Side-chain replacements in a minibinder against an RsiG-like domain-containing protein

The target was an RsiG-like domain-containing protein from an Acidimicrobiales bacterium.

Target sequence: MTPTIDGLLASDILDGIRTRPLQELRELRTSCAGVESDVSMVRRLTQGRLDIVIHEARRRSGDDVAGLLFDLPDILADDANPARTPGARPDVRVGFPGEVGGVLVDRLEAIASPTVLSGVQHLEQGQLDELFGRISDFEQDLSRTRRALHERIDAIQSEIGRRYRDGEASVDAVLGAEGS

Starting binder sequence: MSEEERRRRRRERRERIEISVRELEELVERYERIVESGGSEAPSKLELRIMLKGVSNIRDALEENWDKHSKDIRERIIRSLERLEKALRELLKR

Modelled complex:
């Protein structure tokens, strides 16, 4: 995906996790979380552009057969939990893209710029099919990357939690802070 | 928010989800019947690919909202998506 992502997704990235200094684990978790945030943002942008292509394809067919499939994700995400009270608070993006996000946005722009999408109704059917495939493949790559980063974050958080439960975190934090 | 309002909202949410899951199960049965009948009522290949994207979107949403849903709802959605995906891919091969 990118050199940064490839590094964080390396199969050996968590080697020695039980013996690594706590500060190193925290830094790795922070790196994974920052990249995951960028990937998630670009994934959402990609999904929005894919929706434009899907809308055009459905307009041409006059067929609404897939409507349920595109409604259900929102229903599953619907906040019916009163403790979280669906707020008047707008959906504000948390932060701006970092370096990874910028690279991924550039790739999305090369696949499906706003200019290309503004002319989607003029594409021949084969061109529309190809555009759908390219955006969909990119979105799938982002989704796999996002899941892999979540797995790494969870593993690191689990190990950090284990150290606190076992009484190792305070000793580890003192010794790790002095390691120069 | 009162405890009674919280209970009412959870009940309404569960009912909405149950209706949608039943609709998904019915869609799966329809597409399995289309496969069995030789595919004459199948939509275009692009529409089939769009439906596969819809399947993927539901999987992602379920994963992202895993803790919000009962084991029964999770398993019914997962099973339905597997069956639907199989039917859609079979129609794409023809």
């Amino acid at each position: 995906m990118t050199p940064t992502i490839d590094g964080l997704l390396a199969s050996d990235i968590l080697d020695g996790i039980r013996t690594r200094p706590l500060q190193e684990l925290r830094e790795l978790r922070t790196s994974c979380a920052g990249v995951e945030s960028d990937v998630s943002m670009v994934r959402r942008l990609t999904q929005g552009r894919l929706d434009i292509v899907i809308h055009e394809a459905r307009r041409r067919s006059g067929d609404d057969v897939a409507g349920l499939l595109f409604d259900l994700p929102d229903i599953l995400a619907d906040d019916a939990n009163p403790a979280r009270t669906p707020g008047a608070r707008p959906d504000v993006r948390v932060g701006f893209p970092g370096e990874v996000g910028g690279v991924l946005v550039d790739r999305l722009e090369a696949i499906a710029s706003p200019t290309v999408l503004s002319g989607v109704q003029h594409l021949e059917q084969g061109q529309l099919d190809e555009l759908f495939g390219r955006i969909s493949d990119f979105e799938q790559d982002l989704s796999r990357t996002r899941r892999a980063l979540h797995e790494r974050i969870d593993a690191i958080q689990s190990e950090i939690g284990r150290r606190y439960r076992d009484g190792e975190a305070s000793v580890d934090a003192v010794l790790g802070a002095e390691g120069s | 928010m009162s405890e009674e309002e919280r209970r009412r909202r959870r009940r309404e949410r569960r009912e909405r989800i149950e209706i949608s899951v039943r609709e998904l199960e019915e869609l799966v049965e329809r597409y399995e019947r289309i496969v069995e009948s030789g595919g004459s009522e199948a939509p275009s290949k692009l529409e089939l690919r769009i439906m596969l994207k819809g399947v993927s979107n539901i999987r992602d949403a379920l994963e992202e909202n895993w803790d919000k849903h009962s084991k029964d709802i999770r398993e019914r959605i997962i099973r339905s998506l597997e069956r639907l995906e199989k039917a859609l891919r079979e129609l794409l091969k023809r």

All structures were predicted, and every statement about binding was computed from their interfaces rather than measured.

(1) The binder replacements R13H, I50V, E64R and I77L left predicted binding about the same, so the starting design remained the incumbent. In helix 2, the shorter V50 kept target F70 and F132 but lost target I54, and R64 gave up a salt bridge to target R146. New bonds may have compensated: H13 hydrogen-bonded to the backbone of target D78, and binder R49 paired with target D129. Position 77 still met target L76.

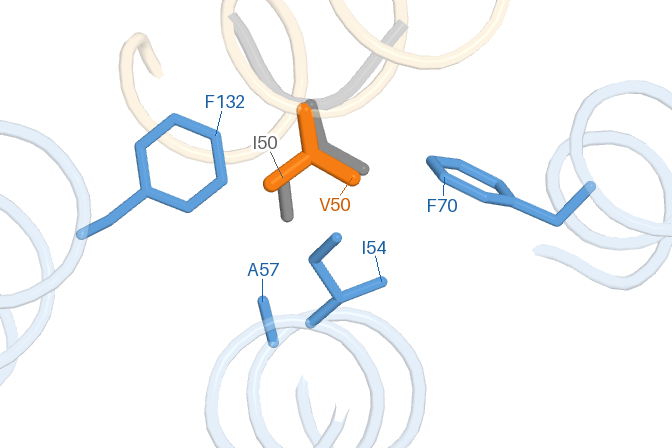
I50V is shown with the old side chain in gray, the new one in orange, and target I54, A57, F70 and F132 in blue. Throughout, dashed lines are the polar contacts of just the one model drawn; some don't hold up in repeat predictions, and the text doesn't count them.

(2) With V55I and D60E, both in helix 2, predicted affinity increased, and this mutant became the incumbent. The salt bridge from position 60 moved from target R147 to R43, plausibly because glutamate reaches farther than aspartate. Position 55 had no persistent target contact with either side chain, although its contribution could not be excluded.

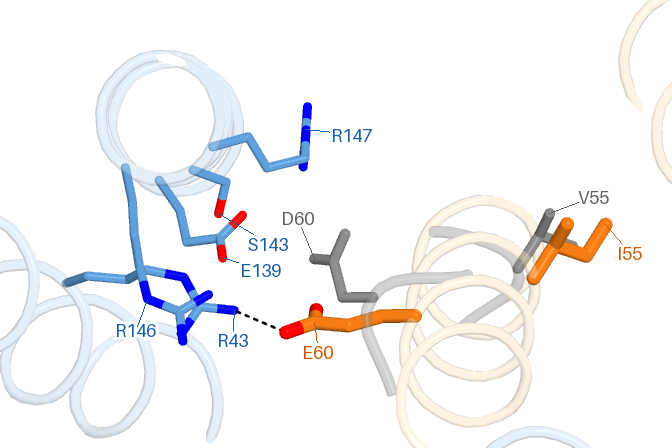
D60E and V55I are shown with target R43, E139, S143, R146 and R147.

(3) The mutant carrying L24F, L46K and K68L was predicted to bind far worse than the incumbent. L46 in helix 2 had nestled among target A57, L128, D129 and F132. Lysine paired with target D129 but lost the first two, suggesting that a charge was a poor exchange for nonpolar packing. K68L also removed a hydrogen bond to the backbone of target A77, while F24 gained firmer contact with target L69 and L72.

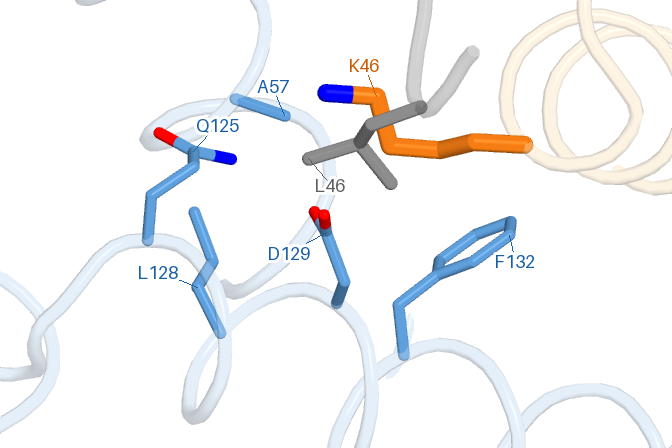
L46K is shown with target A57, L128, D129 and F132.

(4) N57Q and I58V in helix 2 made little difference to predicted affinity and were not kept. Q57 rested against target F70, which asparagine had only grazed. V58 retained target L69, L72 and P73, so this nonpolar patch appeared to accept the smaller branched side chain.

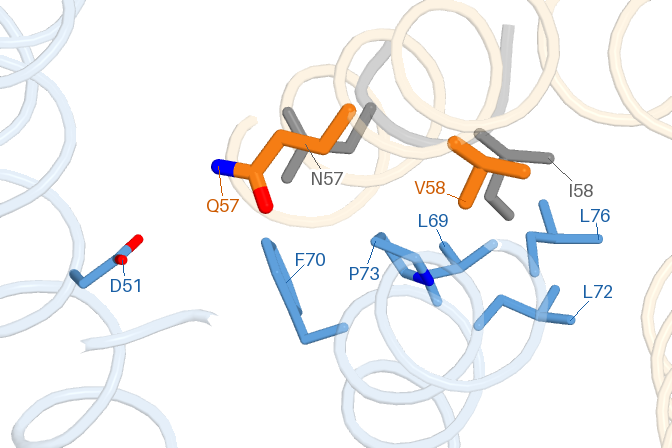
I58V and N57Q are shown with target L69, F70, L72 and P73.

(5) Predicted binding was stronger with I17V, K53Y and K71E, and all three were carried forward. K53 in helix 2 had touched target L50 and formed a salt bridge with target E139. Tyrosine gave up the charge pair but spread across target L50, I54, F70 and E139. Covering this largely hydrophobic surface with a ring was the likeliest source of the gain, since position 17 only brushed the target and position 71 made no lasting contact.

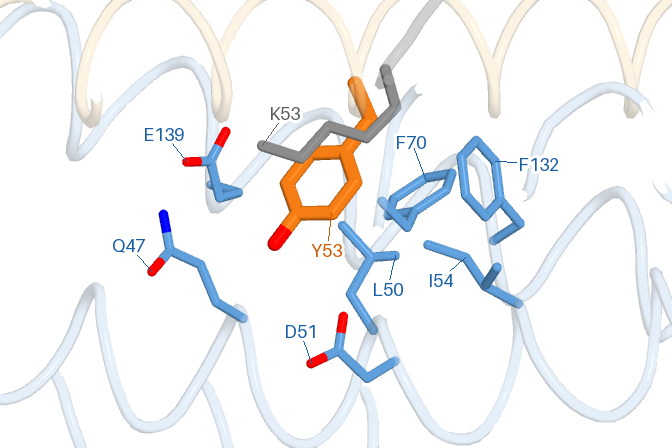
K53Y is shown with target L50, I54, F70 and E139.

(6) The combination of R13K, G54W and N65L was computed to be strongly unfavorable. Replacing glycine in helix 2, tryptophan reached target I54, L69 and F70, but the neighboring binder Y53 lost target F70, and binder K68 lost its hydrogen bond to target A77. The bulky ring may have crowded a place where the helix needed to lie close. Positions 13 and 65 kept their partners.

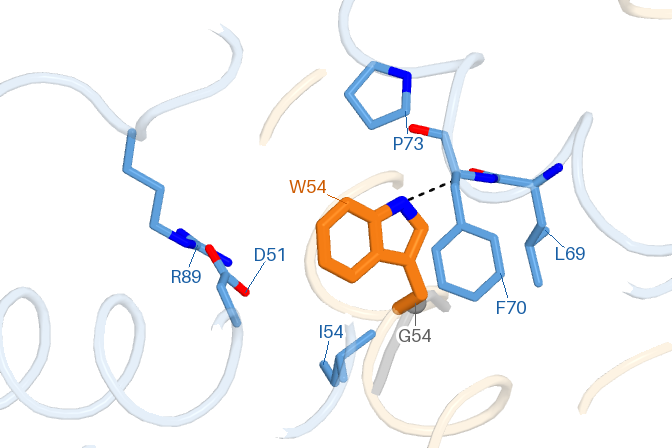
G54W is shown with target I54, L69, F70 and P73.

(7) S20M, I50F, L62I and K68N together gave much weaker predicted binding. F50 kept target F132 but exchanged target I54 and F70 for A57, as though the ring did not fit where isoleucine had. N68 lost the hydrogen bond to the backbone of target A77. Broader packing by M20 in helix 1, and closer contact between I62 and target L76, did not rescue the mutant.

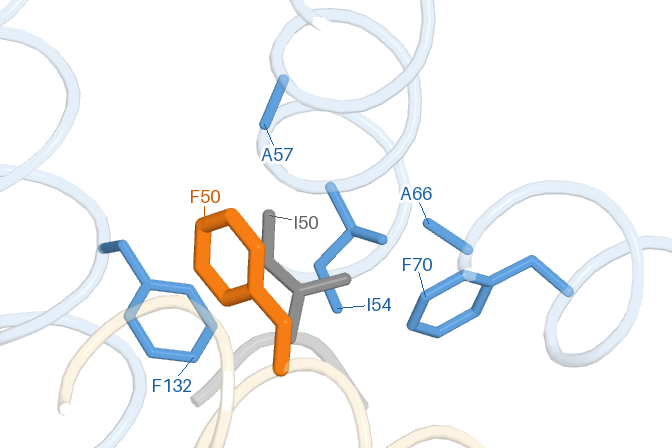
I50F is shown with target I54, A57, F70 and F132.

(8) Predicted affinity decreased sharply with S20A, Y53K, I58M and H69K. Lysine at 53 recovered its salt bridge to target E139 but surrendered target I54 and F70, consistent with the ring being the more useful feature. M58 lost target L69, and binder N65 came away from target L76 and A77. These losses apparently outweighed a new salt bridge from the loop residue K69 to target D79.

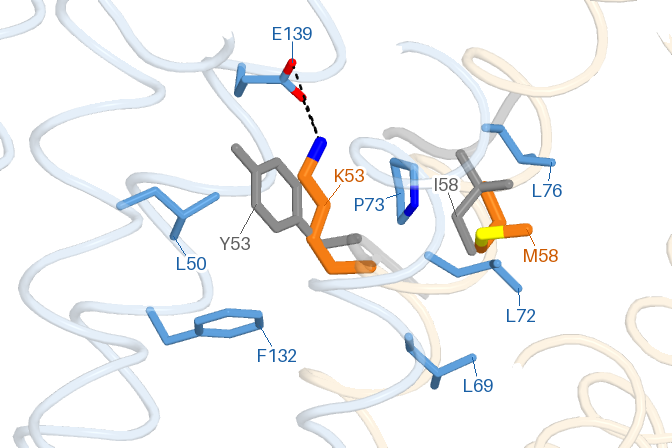
Y53K and I58M are shown with target L50, L69, L72, P73 and E139.

(9) A mutant with E23M, E60M and L84F was far inferior by the score. In the incumbent, E60 had formed salt bridges with target R43 and R146, whereas the uncharged methionine merely grazed target S143. M23 in helix 1 and F84 in helix 3 still met target L68 and L69, respectively. The lost charge pairing was thus the most visible explanation, though it was not isolated.

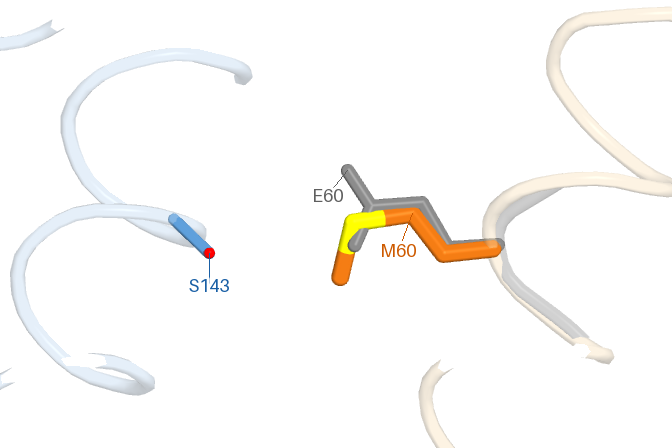
E60M is shown with target S143, the old binder superimposed on the new pose.

(10) Y53E with H69W was predicted to bind worse. Glutamate at 53 kept target L50, lost target I54 and F70, and brought a negative charge near target E139, where repulsion was likely. Binder E60 also lost its bridge to target R146. In the loop, W69 preserved histidine's packing and backbone hydrogen bond with target L76, which pointed to position 53 as the more probable cause.

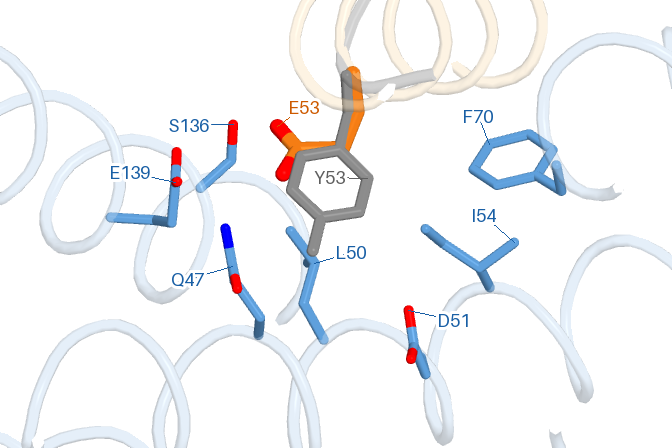
Y53E is shown with target L50, I54, F70 and E139.

(11) The pair L27A and L62Y weakened predicted binding. L27 in helix 1 had lain against target V65 and L69, but alanine reached only the former, probably leaving the hydrophobic surface less well covered. Position 62 in helix 2 only skimmed target L76 before and after, so the contacts revealed little about the tyrosine's effect.

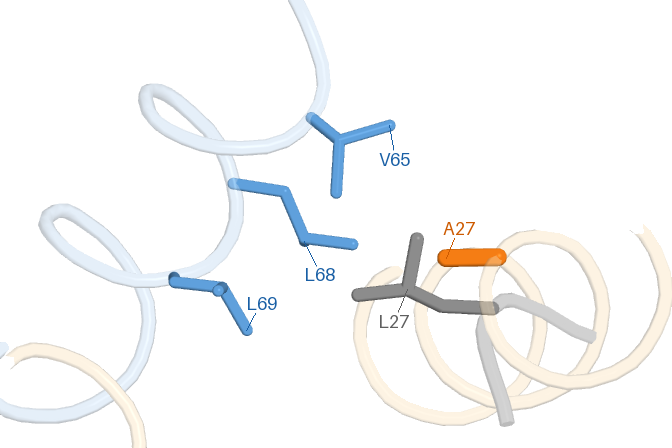
L27A is shown with target V65, L68 and L69.

(12) The mutant combining Y31F, I50V, N57Q and I58V was superior by the score and became the incumbent. F31 in helix 1, lacking the hydroxyl, settled against target V65. Along that helix, S20 gained target I75 and L24 gained target L68 and L72, although L27 lost target L69. Both valines kept the partners of the isoleucines they replaced, and Q57 made only glancing contact. The three helix 2 replacements had appeared in the neutral mutants 1 and 4, so the gain may have come from Y31F, the combination or the changed background.

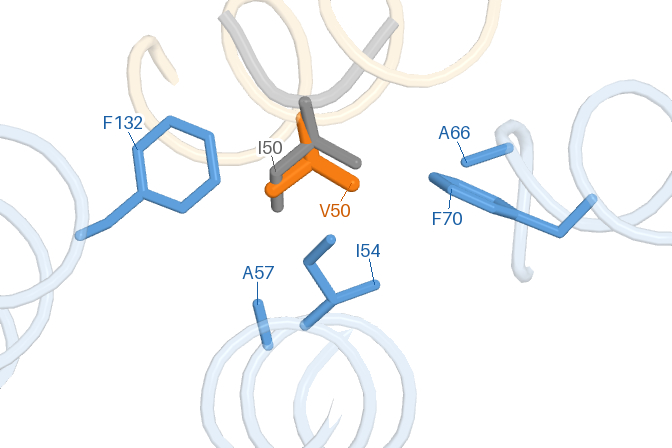
I50V is shown with target I54, A57, A66, F70 and F132.

(13) L46V, V50E, V58I and E60Q caused a large decrease in predicted affinity. V46 lost target A57, L128 and F132, while E50 put a charge at a nonpolar site and lost target I54 and F70. Q60 replaced the salt bridge to target R43 with hydrogen bonds to target R43 and Q47. Any of these helix 2 changes could have been costly. I58 kept valine's partners, although binder S20 and L24 lost their recent gains.

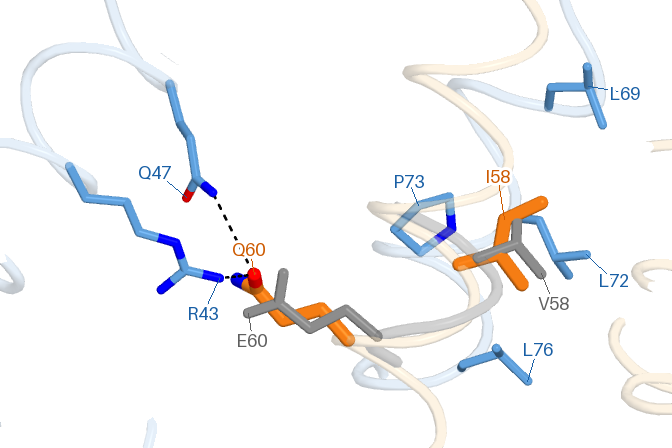
V58I and E60Q are shown with target R43, Q47, L69, L72 and P73.

(14) With E23L, Y53K and V58I, predicted binding was much weaker. As in mutant 8, K53 paired with target E139 at the expense of target I54 and F70, again suggesting a preference for aromatic packing. L23 and I58 retained their predecessors' partners, but binder S20 and L24 loosened from the target, so the decline could not be assigned to lysine alone.

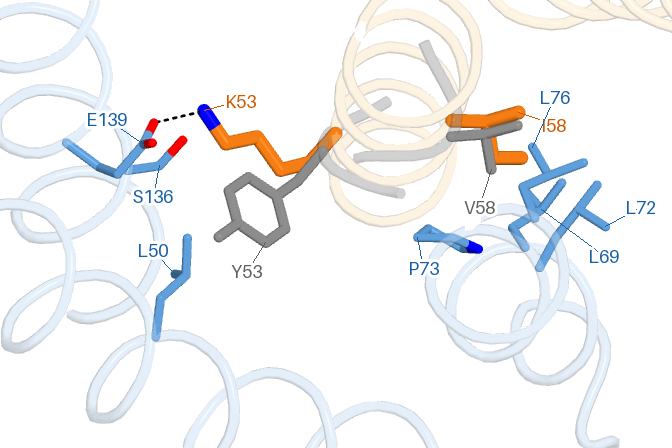
Y53K and V58I are shown with target L50, L69, L72, P73 and E139.

(15) Introducing R16A, L24E and P43N was computed to be highly unfavorable. In helix 1, A16 could not maintain the salt bridge to target D78, and E24 left target L68 and L72, leucines poorly suited to a carboxylate. In the loop, N43 lost proline's contact with target V65. Binder L27 and R30 changed partners, suggesting that helix 1 had shifted across the target.

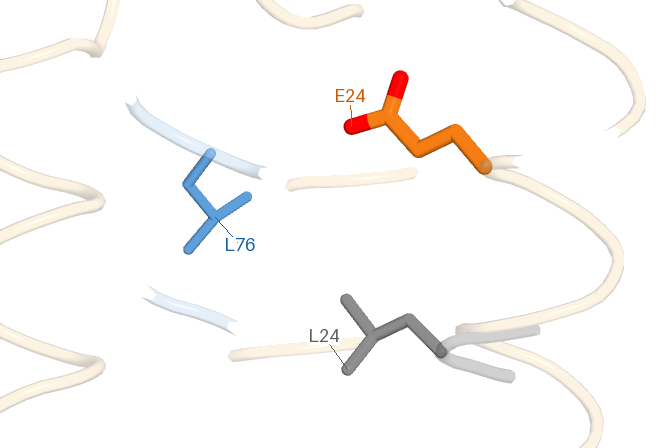
L24E is shown with target L76, the old binder superimposed on the new pose.

(16) The L27E, L46Y and E60A mutant was predicted to bind far worse. E27 placed a like charge near target D63, and A60 abolished the salt bridge to target R43. Y46 kept all of leucine's partners and added target Q125 and a hydrogen bond to the backbone of target V53. Either the electrostatic penalties dominated or the larger ring fitted less well than its contacts implied.

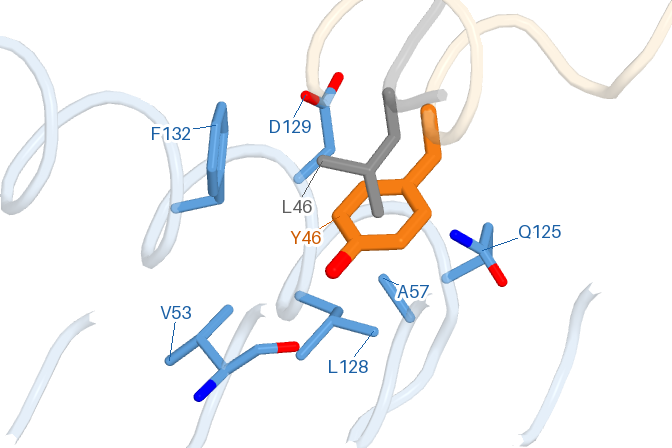
L46Y is shown with target V53, A57, Q125, L128, D129 and F132.

(17) R30K, Y53R, V58I and N65R yielded a mutant far inferior to the incumbent by the score. Like lysine, R53 bridged to target E139 but lost target I54 and F70. K30 in helix 1 kept arginine's charge but not its salt bridge to target D63. R65 hydrogen-bonded to the backbone of target A77 while losing target L76, and I58 retained valine's partners. The new polar bonds seemed insufficient to repay these losses.

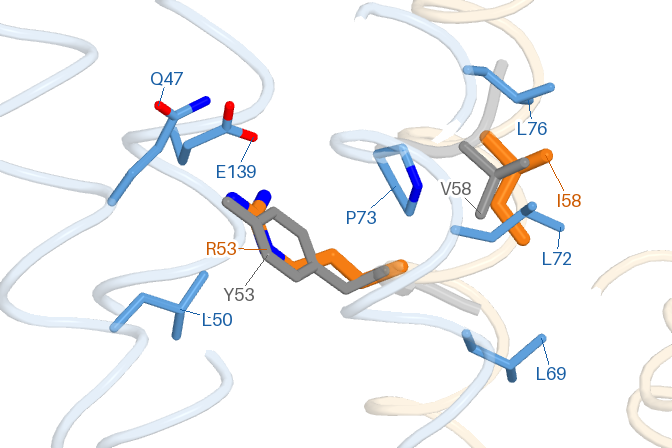
Y53R and V58I are shown with target Q47, L50, L69, L72, P73 and E139.

The best design overall was mutant 12, which was predicted to bind far better than the start. It carried I17V, Y31F, I50V, K53Y, V55I, N57Q, I58V, D60E and K71E.

Final binder sequence: MSEEERRRRRRERRERVEISVRELEELVERFERIVESGGSEAPSKLELRVMLYGISQVREALEENWDKHSEDIRERIIRSLERLEKALRELLKR

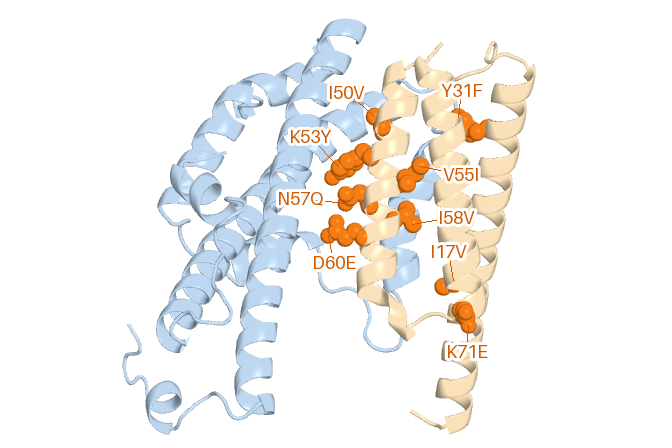
The final complex is shown with the target in pale blue, the binder in pale orange, and side chains differing from the start as orange spheres.

The predictions favored a closely fitted hydrophobic face on binder helix 2, although preferences at single positions were inferred from combined replacements. That face had leucine at 46 against target A57, L128 and F132, valine or isoleucine at 50 against target I54, F70 and F132, and tyrosine at 53 over target L50, I54 and F70. A small branched residue at 58, valine in the best design, met target L69, L72 and P73. Binder L24, F31 and M51 extended the nonpolar cover over target V65, L68, L69 and L72. Complementary charges surrounded this core: binder E60 faced target R43, and binder R16, R30, R49 and K68 faced target D78, D63, D129 and D79, respectively.

The predictions disfavored mutants with charges at binder positions 24, 27, 46, 50 or 53, large rings at 50 or 54, shortened side chains at 27 or 46, or no charge at 60 or 68. New salt bridges generally did not make up for lost hydrophobic packing.